Student: A tryptophan stands out in this site on the target, a bacterial peroxiredoxin. We are pairing it with a 77-residue minibinder.

Target sequence: MRKKKIIDGNKVSLQGIIVPADWDHKGNVVAYTLSTFDEKEYRIDPESENPSVVKFIGEKVFINGILIKKEHKSYLFVDTIWSF

Starting binder: PSEVERLRERILGIITGPESAAERGSASTMRTVEELARAAERVARHSGAEWARVFARNLRRVLPFMRRIVRRRRRRQ

The two are predicted to dock like this:
């Protein structure tokens, strides 16, 4: 019986503002980050960029999510998000 | 809207707007981004607004990217 590999991820609760983090050669936004009020940055996992996340760009948010390790980088997978 | 809210909206437009993509490679837009970053830093110092600190930091990250676009356009031309 083959077991599924367990994805390494830690549950987190964070506060901050979602802002653009990376742009393509034409200047389009291709990545977002959660910029926290204690000067930390958490790259948003693109697979969790649902309409609820997009509508809160630029607003103060509280996020429950999972920090996931991909190719030696950490990404924030957003589970729940709300403005406060 | 208040003057502070107008500043926030201008910064958001620069940071997120797809219509500003072509403008990100211009010298005049780089000067505007520098001015907005300084304005956001002033708001942060005087009011303690958390968004102002975040946006100032993000605007300063945009500048190296804008310089890279400008250099690429020069080499193609």
């Amino acid at each position: 019986m083959r077991k599924k590999k367990i994805i390494d991820g830690n549950k987190v609760s964070l506060q901050g503002i979602i802002v653009p983090a990376d742009w393509d050669h034409k200047g389009n936004v291709v990545a977002y980050t959660l910029s926290t009020f204690d000067e930390k940055e958490y790259r948003i996992d693109p697979e969790s960029e649902n309409p609820s996340v997009v509508k809160f760009i630029g607003e103060k948010v509280f996020i429950n999510g999972i920090l996931i390790k991909k190719e030696h980088k950490s990404y924030l997978f957003v589970d729940t998000i709300w403005s406060f | 809207p208040s003057e502070v809210e107008r500043l926030r909206e201008r910064i958001l437009g620069i940071i997120t707007g797809p219509e500003s993509a072509a403008e990100r490679g211009s010298a005049s837009t780089m000067r505007t981004v520098e001015e907005l970053a300084r304005a956001a830093e002033r708001v942060a110092r005087h009011s303690g607004a958390e968004w102002a600190r975040v946006f100032a930091r993000n605007l300063r990250r945009v500048l190296p990217f804008m310089r890279r676009i400008v250099r690429r356009r020069r080499r193609r031309q």

How does the binder sit?

Tutor: Its fourth helix lies across the target's strands, from Phe37 to that tryptophan, Trp23, with its first helix alongside. Every structure here, and every gain, loss or tie, is a computational estimate rather than a measurement.

Student: If the binder's Phe65 to Leu mutation goes in, is the complex more or less stable?

Tutor: Less stable, by prediction. Phe65, in the fourth helix, rests on the target's Trp23, Asp24 and Gly27. Leucine keeps Trp23 and reaches Asp22, while binder Ile69 picks up target His25, but the Asp24 and Gly27 contacts go. A broad ring probably covers this loop better.

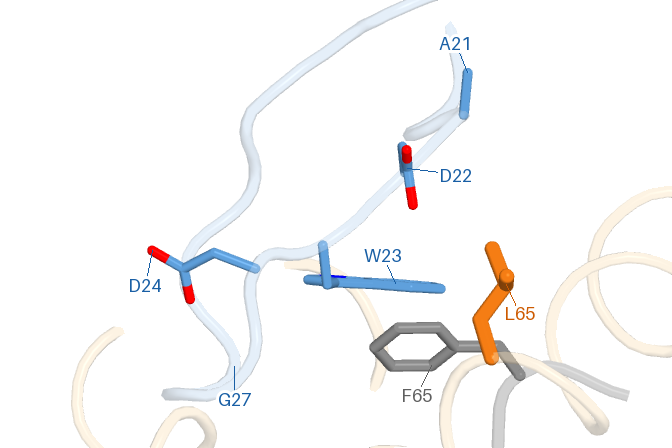
Phe65 to Leu near target Asp22, Trp23, Asp24 and Gly27, with the old side chain gray, the new one orange and target residues blue. Each close-up shows one of several predicted models, with close polar atoms joined by dashes; only those that persist from model to model count as bonds in the text.

Student: True or false: the Arg53 to Glu variant binds about as well as the current lead, our starting design.

Tutor: False; it is predicted to bind worse. Arg53, in the same helix, donates a hydrogen bond to the backbone of target Phe37. Glutamate cannot do that and would bring negative charge near target Glu39, though the variant has no reliable placement to confirm this.

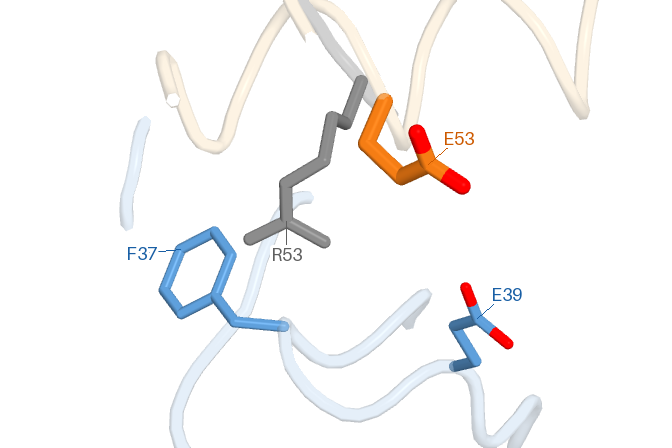
Arg53 to Glu beside target Phe37 and Glu39.

Student: Does Glu50 to Arg, together with Arg72 to Trp, compromise binding?

Tutor: No, the variant matches the current lead in the predictions. At loop position 50, arginine keeps glutamate's contact with target Phe37 but loses the salt bridge to Lys60. At 72, late in the fourth helix, either residue lies against target His25. The effects may be small or may cancel, and neither mutation is kept.

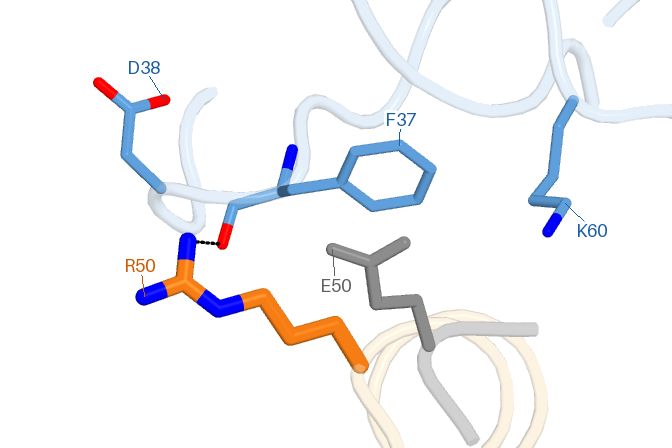
Glu50 to Arg near target Phe37, Asp38 and Lys60.

Student: Do Ala22 to Phe and Arg61 to Pro improve complementarity?

Tutor: No, predicted binding worsens greatly, and the binder's position becomes uncertain. Ala22, in the second helix, has no lasting target contact, while Arg61 forms a salt bridge with target Glu41. Proline removes that charge and could distort the fourth helix, but the mutations' effects cannot be separated.

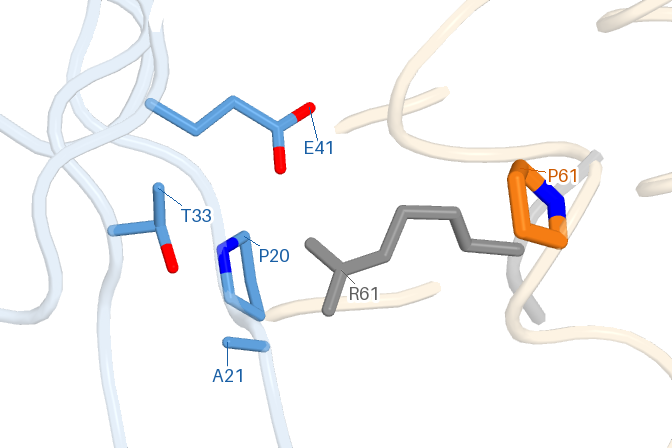
Arg61 to Pro near target Pro20, Ala21, Thr33 and Glu41.

Student: Would Thr16 to Asp make the complex more or less stable?

Tutor: Less stable, according to the calculation. Thr16, in the first helix, sits against target Pro20. The variant yields no trustworthy arrangement, but a charge that prefers water is plausibly unwelcome beside that nonpolar ring.

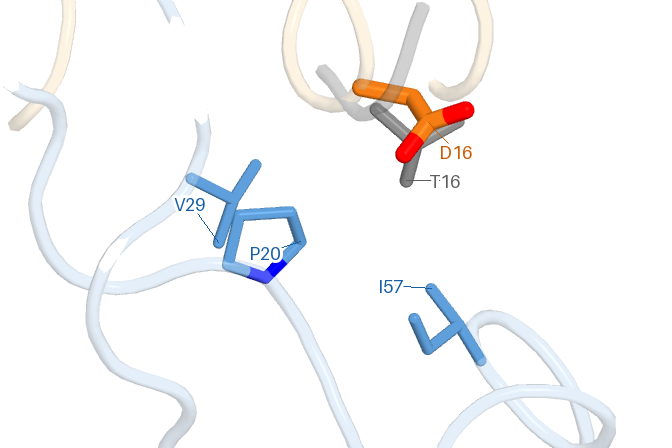
Thr16 to Asp near target Pro20, Val29 and Ile57.

Student: Suppose I claim that the Val54 to Tyr variant and the current lead bind about equally. True or false?

Tutor: False; the variant is expected to bind far worse. Val54, in the fourth helix, nestles against the target's Ile17 and Phe37. With tyrosine there is no convincing docked structure, which suggests the ring is too bulky for that space.

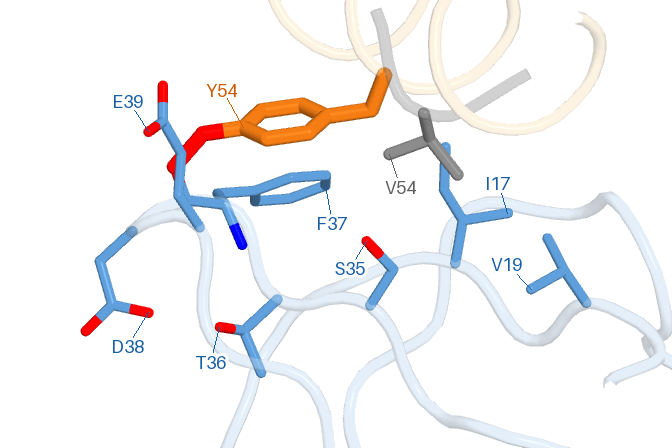
Val54 to Tyr among target Ile17, Val19, Ser35 and Phe37.

Student: Does Val54 to Ile compromise binding?

Tutor: No, it is a predicted improvement, and it becomes the current lead. Isoleucine retains the target's Ile17 and Phe37 and also reaches Ser35. It keeps valine's branching near the backbone and adds one carbon, apparently filling spare room without crowding.

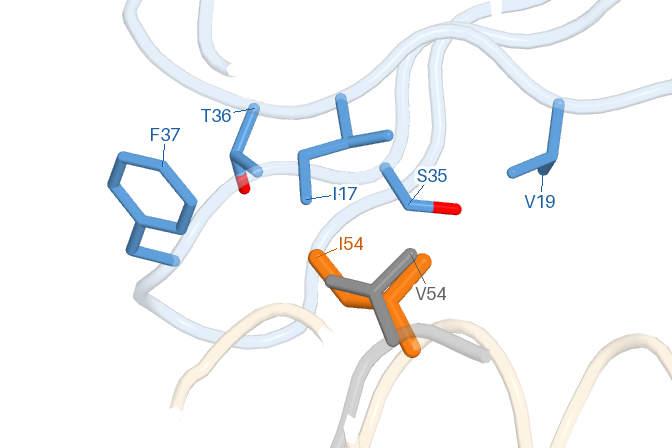
Val54 to Ile among target Ile17, Val19, Ser35 and Phe37.

Student: Does Ile54 to Met improve the fit?

Tutor: No, computed binding is far worse. Isoleucine's contacts with target Ile17, Ser35 and Phe37 give way to an uncertain placement. Methionine is similarly hydrophobic but longer, unbranched and more flexible, so shape seems to matter here.

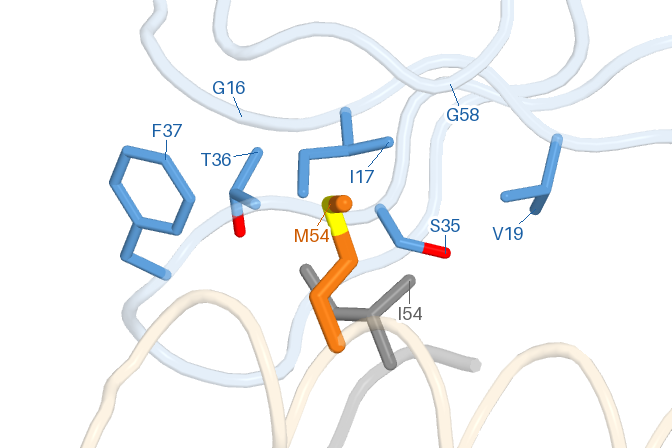
Ile54 to Met, overlaid on the earlier design's pose, near target Ile17, Val19, Ser35 and Phe37.

Student: With Asn58 to Leu, is the complex more or less stable?

Tutor: Less stable in the prediction. Asn58, midway along the fourth helix, touches target Val19 and hydrogen-bonds to the backbone of Pro20. Leucine touches both, plus Trp23, but cannot make that bond, and binder Phe65 loses target Asp24. The added nonpolar contact probably fails to repay leaving a backbone group unpaired.

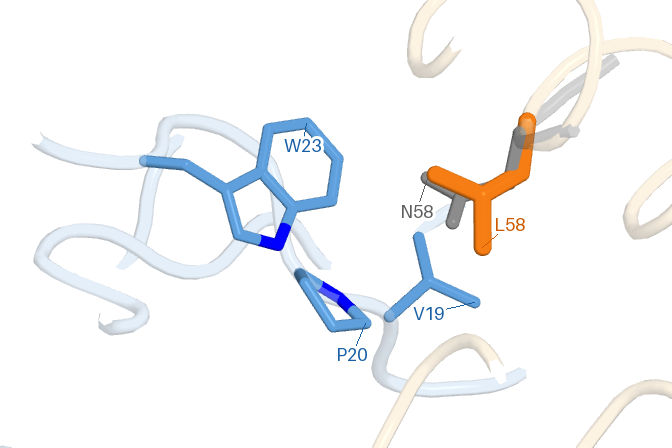
Asn58 to Leu beside target Val19, Pro20 and Trp23.

Student: True or false: a variant with Glu50 to Asp and Arg61 to Asp binds about as well as the current lead.

Tutor: False; it is predicted to bind far worse, with no dependable pose. In the current lead, Glu50 simply rests on target Phe37, while Arg61 lies on Trp23 and pairs with Glu41. Aspartate at 61 could repel Glu41, although this variant alone cannot assign the blame.

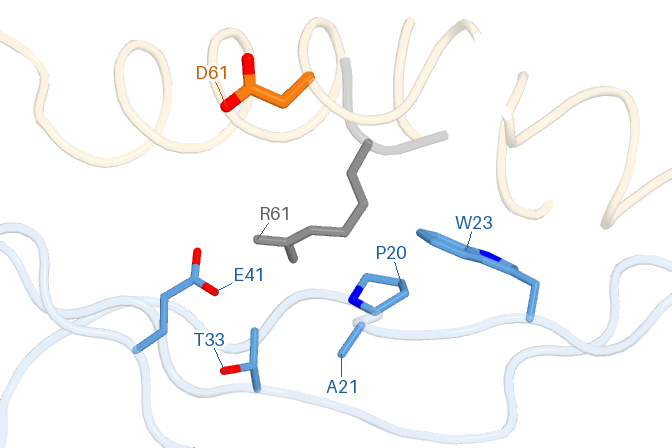
Arg61 to Asp, overlaid on the earlier design's pose, near target Trp23, Thr33 and Glu41.

Student: Do Glu50 to Gln and Ile54 to Phe compromise binding?

Tutor: Yes, severely, in the modelling. Gln50 still meets target Phe37, and Phe54 adds Thr36 to isoleucine's partners, but the binder shifts position. A ring forcing the helix aside would fit the tyrosine result, though the glutamine may contribute. Touching more of the target need not mean fitting better.

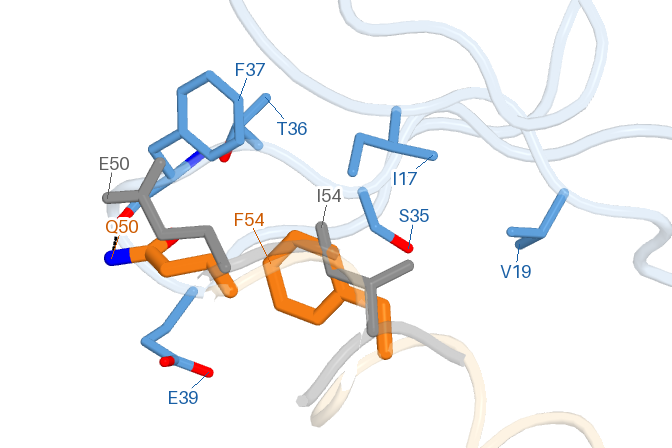
Ile54 to Phe with Glu50 to Gln, near target Ile17, Ser35, Thr36 and Phe37.

Student: Do Arg53 to Tyr and Ile69 to Ser improve complementarity?

Tutor: No, expected binding falls sharply, and no clear binding arrangement emerges. In the current lead, Arg53 forms a salt bridge with target Glu39, which tyrosine cannot replace. Ile69 has no consistent target contact, but serine might weaken its helix, so either mutation could be responsible.

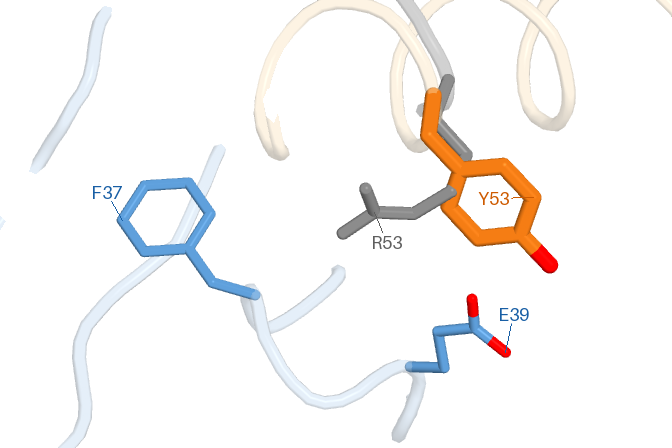
Arg53 to Tyr, overlaid on the earlier design's pose, beside target Phe37 and Glu39.

Student: If Glu50 to Asp goes in alone, is the complex more or less stable?

Tutor: More stable, by prediction, and this variant becomes the current lead. Aspartate keeps the contact with target Phe37, settles against Lys60 and forms the salt bridge that the previous lead lacked. The shorter side chain may position its charge better. This also points to Arg61 to Asp as the harmful half of the earlier pair.

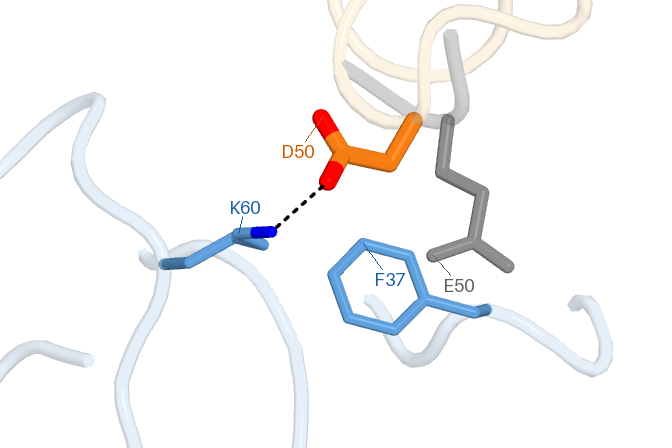
Glu50 to Asp beside target Phe37 and Lys60.

Student: True or false: with Gly17 to Ala and Ala22 to Leu, the binder holds the target about as well as the current lead.

Tutor: False; it is predicted to bind better, and both mutations join the current lead. Neither loop position 17 nor second-helix position 22 stays in touch with the target, before or after, so contacts do not explain the gain. The pair might steady the binder's own fold, but neither can be credited alone.

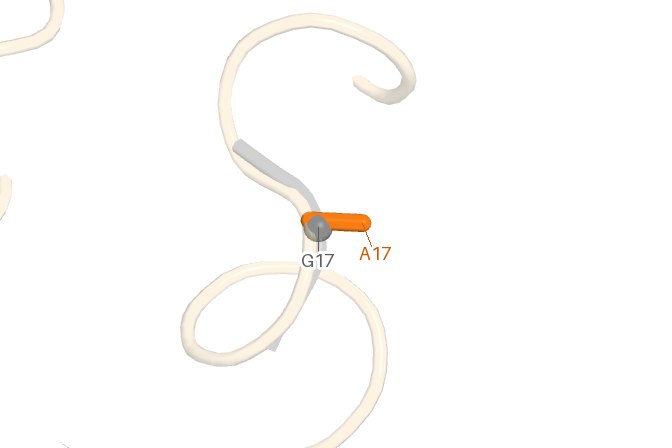
Gly17 to Ala, with no target residue near enough to draw.

Student: Does Pro18 to Ala compromise binding?

Tutor: Yes, the computed loss is large. In the current lead, Pro18, at the start of the second helix, presses against target Trp23. Alanine loses that contact and only grazes Gly27. Proline rings sit well against aromatic faces, and proline's rigidity may also hold this corner in shape.

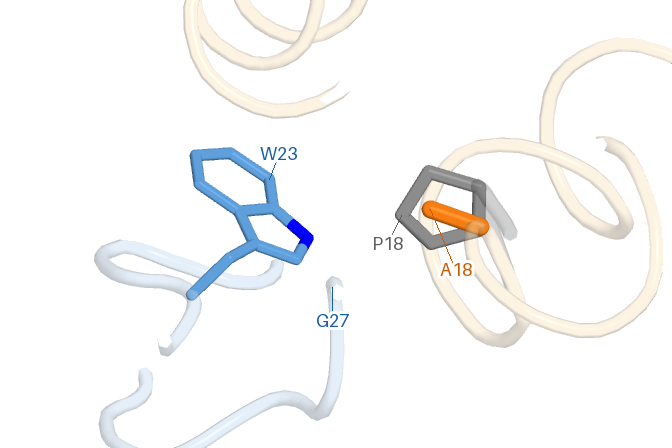
Pro18 to Ala near target Trp23 and Gly27.

Student: Do Glu19 to Asp and Val62 to Leu improve the fit?

Tutor: No, predicted binding is essentially unchanged, so neither is kept. Either acid at second-helix position 19 just brushes target Lys26 and Gly27, and either hydrophobic residue at fourth-helix position 62 leans on Trp23. Similar chemistry with the same partners is consistent with a tie.

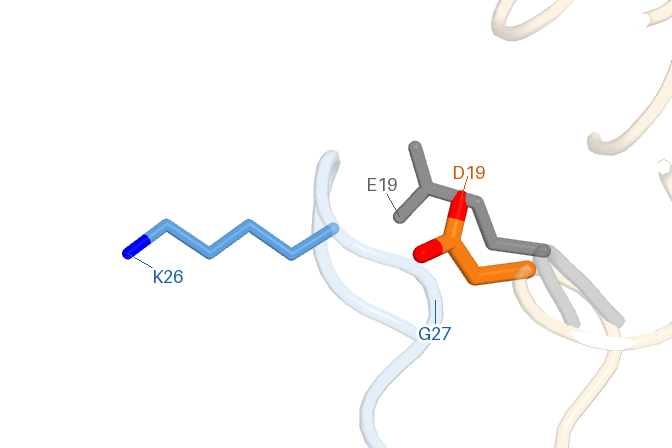
Glu19 to Asp near target Lys26 and Gly27.

Student: Would Phe55 to Met leave the complex more or less stable?

Tutor: Much less stable, the prediction says. Phe55, in the fourth helix, covers target Val19 and Gly58, whereas methionine only skims Ile17 and Val19. Binder Trp51 gains target Ile17, but Asp50 loses both its packing and its salt bridge with Lys60. The flat ring probably seats this end of the helix.

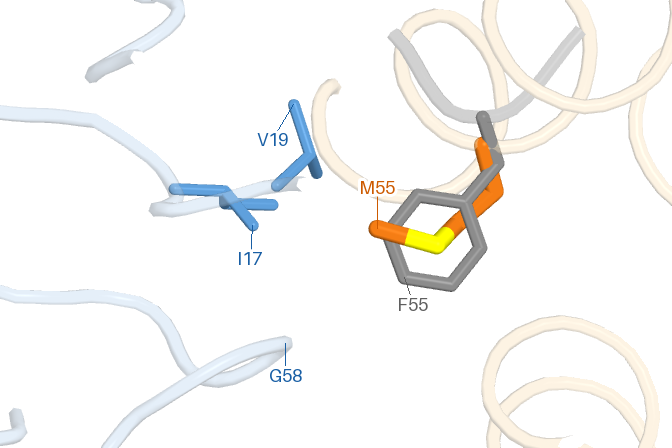
Phe55 to Met near target Ile17, Val19 and Gly58.

Student: Which design comes out best overall?

Tutor: The one carrying Gly17 to Ala, Ala22 to Leu, Glu50 to Asp and Val54 to Ile. It is predicted to bind far better than the start, with a confidently modelled interface.

Final binder: PSEVERLRERILGIITAPESALERGSASTMRTVEELARAAERVARHSGADWARIFARNLRRVLPFMRRIVRRRRRRQ

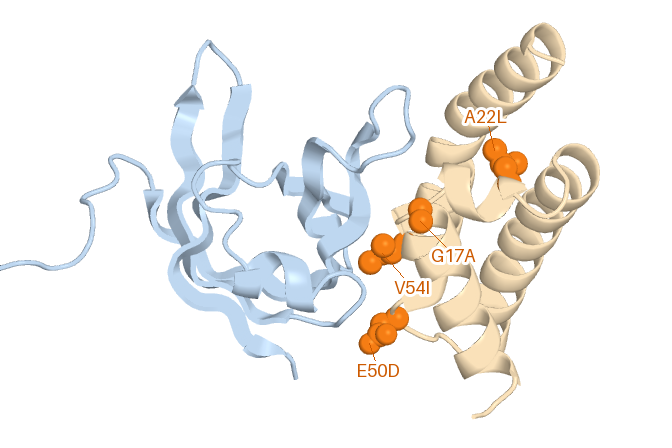
The whole final complex, with the target pale blue, the binder pale orange and side chains that differ from the start as orange spheres.

Student: So what does this target want from a binder?

Tutor: The predictions favor closely fitted nonpolar side chains with well-placed polar partners. Binder position 54 suits a compact, branched residue, preferably isoleucine, against the target's Ile17, Val19, Ser35 and Phe37. Phenylalanine at 55 covers target Val19 and Gly58. The target's Trp23 is best flanked by proline at 18, phenylalanine at 65 and a medium hydrophobic residue at 62.

Among polar positions, they favor asparagine at 58 for the backbone of target Pro20, arginines at 53 and 61 facing Glu39 and Glu41, and aspartate at 50 facing Lys60. Alanine at 17 and leucine at 22 help as a pair, without steady target contact.

They disfavor aromatic rings or methionine at 54, acids at 16, 53 or 61, giving up the rings at 18, 55 or 65, and trading Asn58's hydrogen bond for extra nonpolar contact.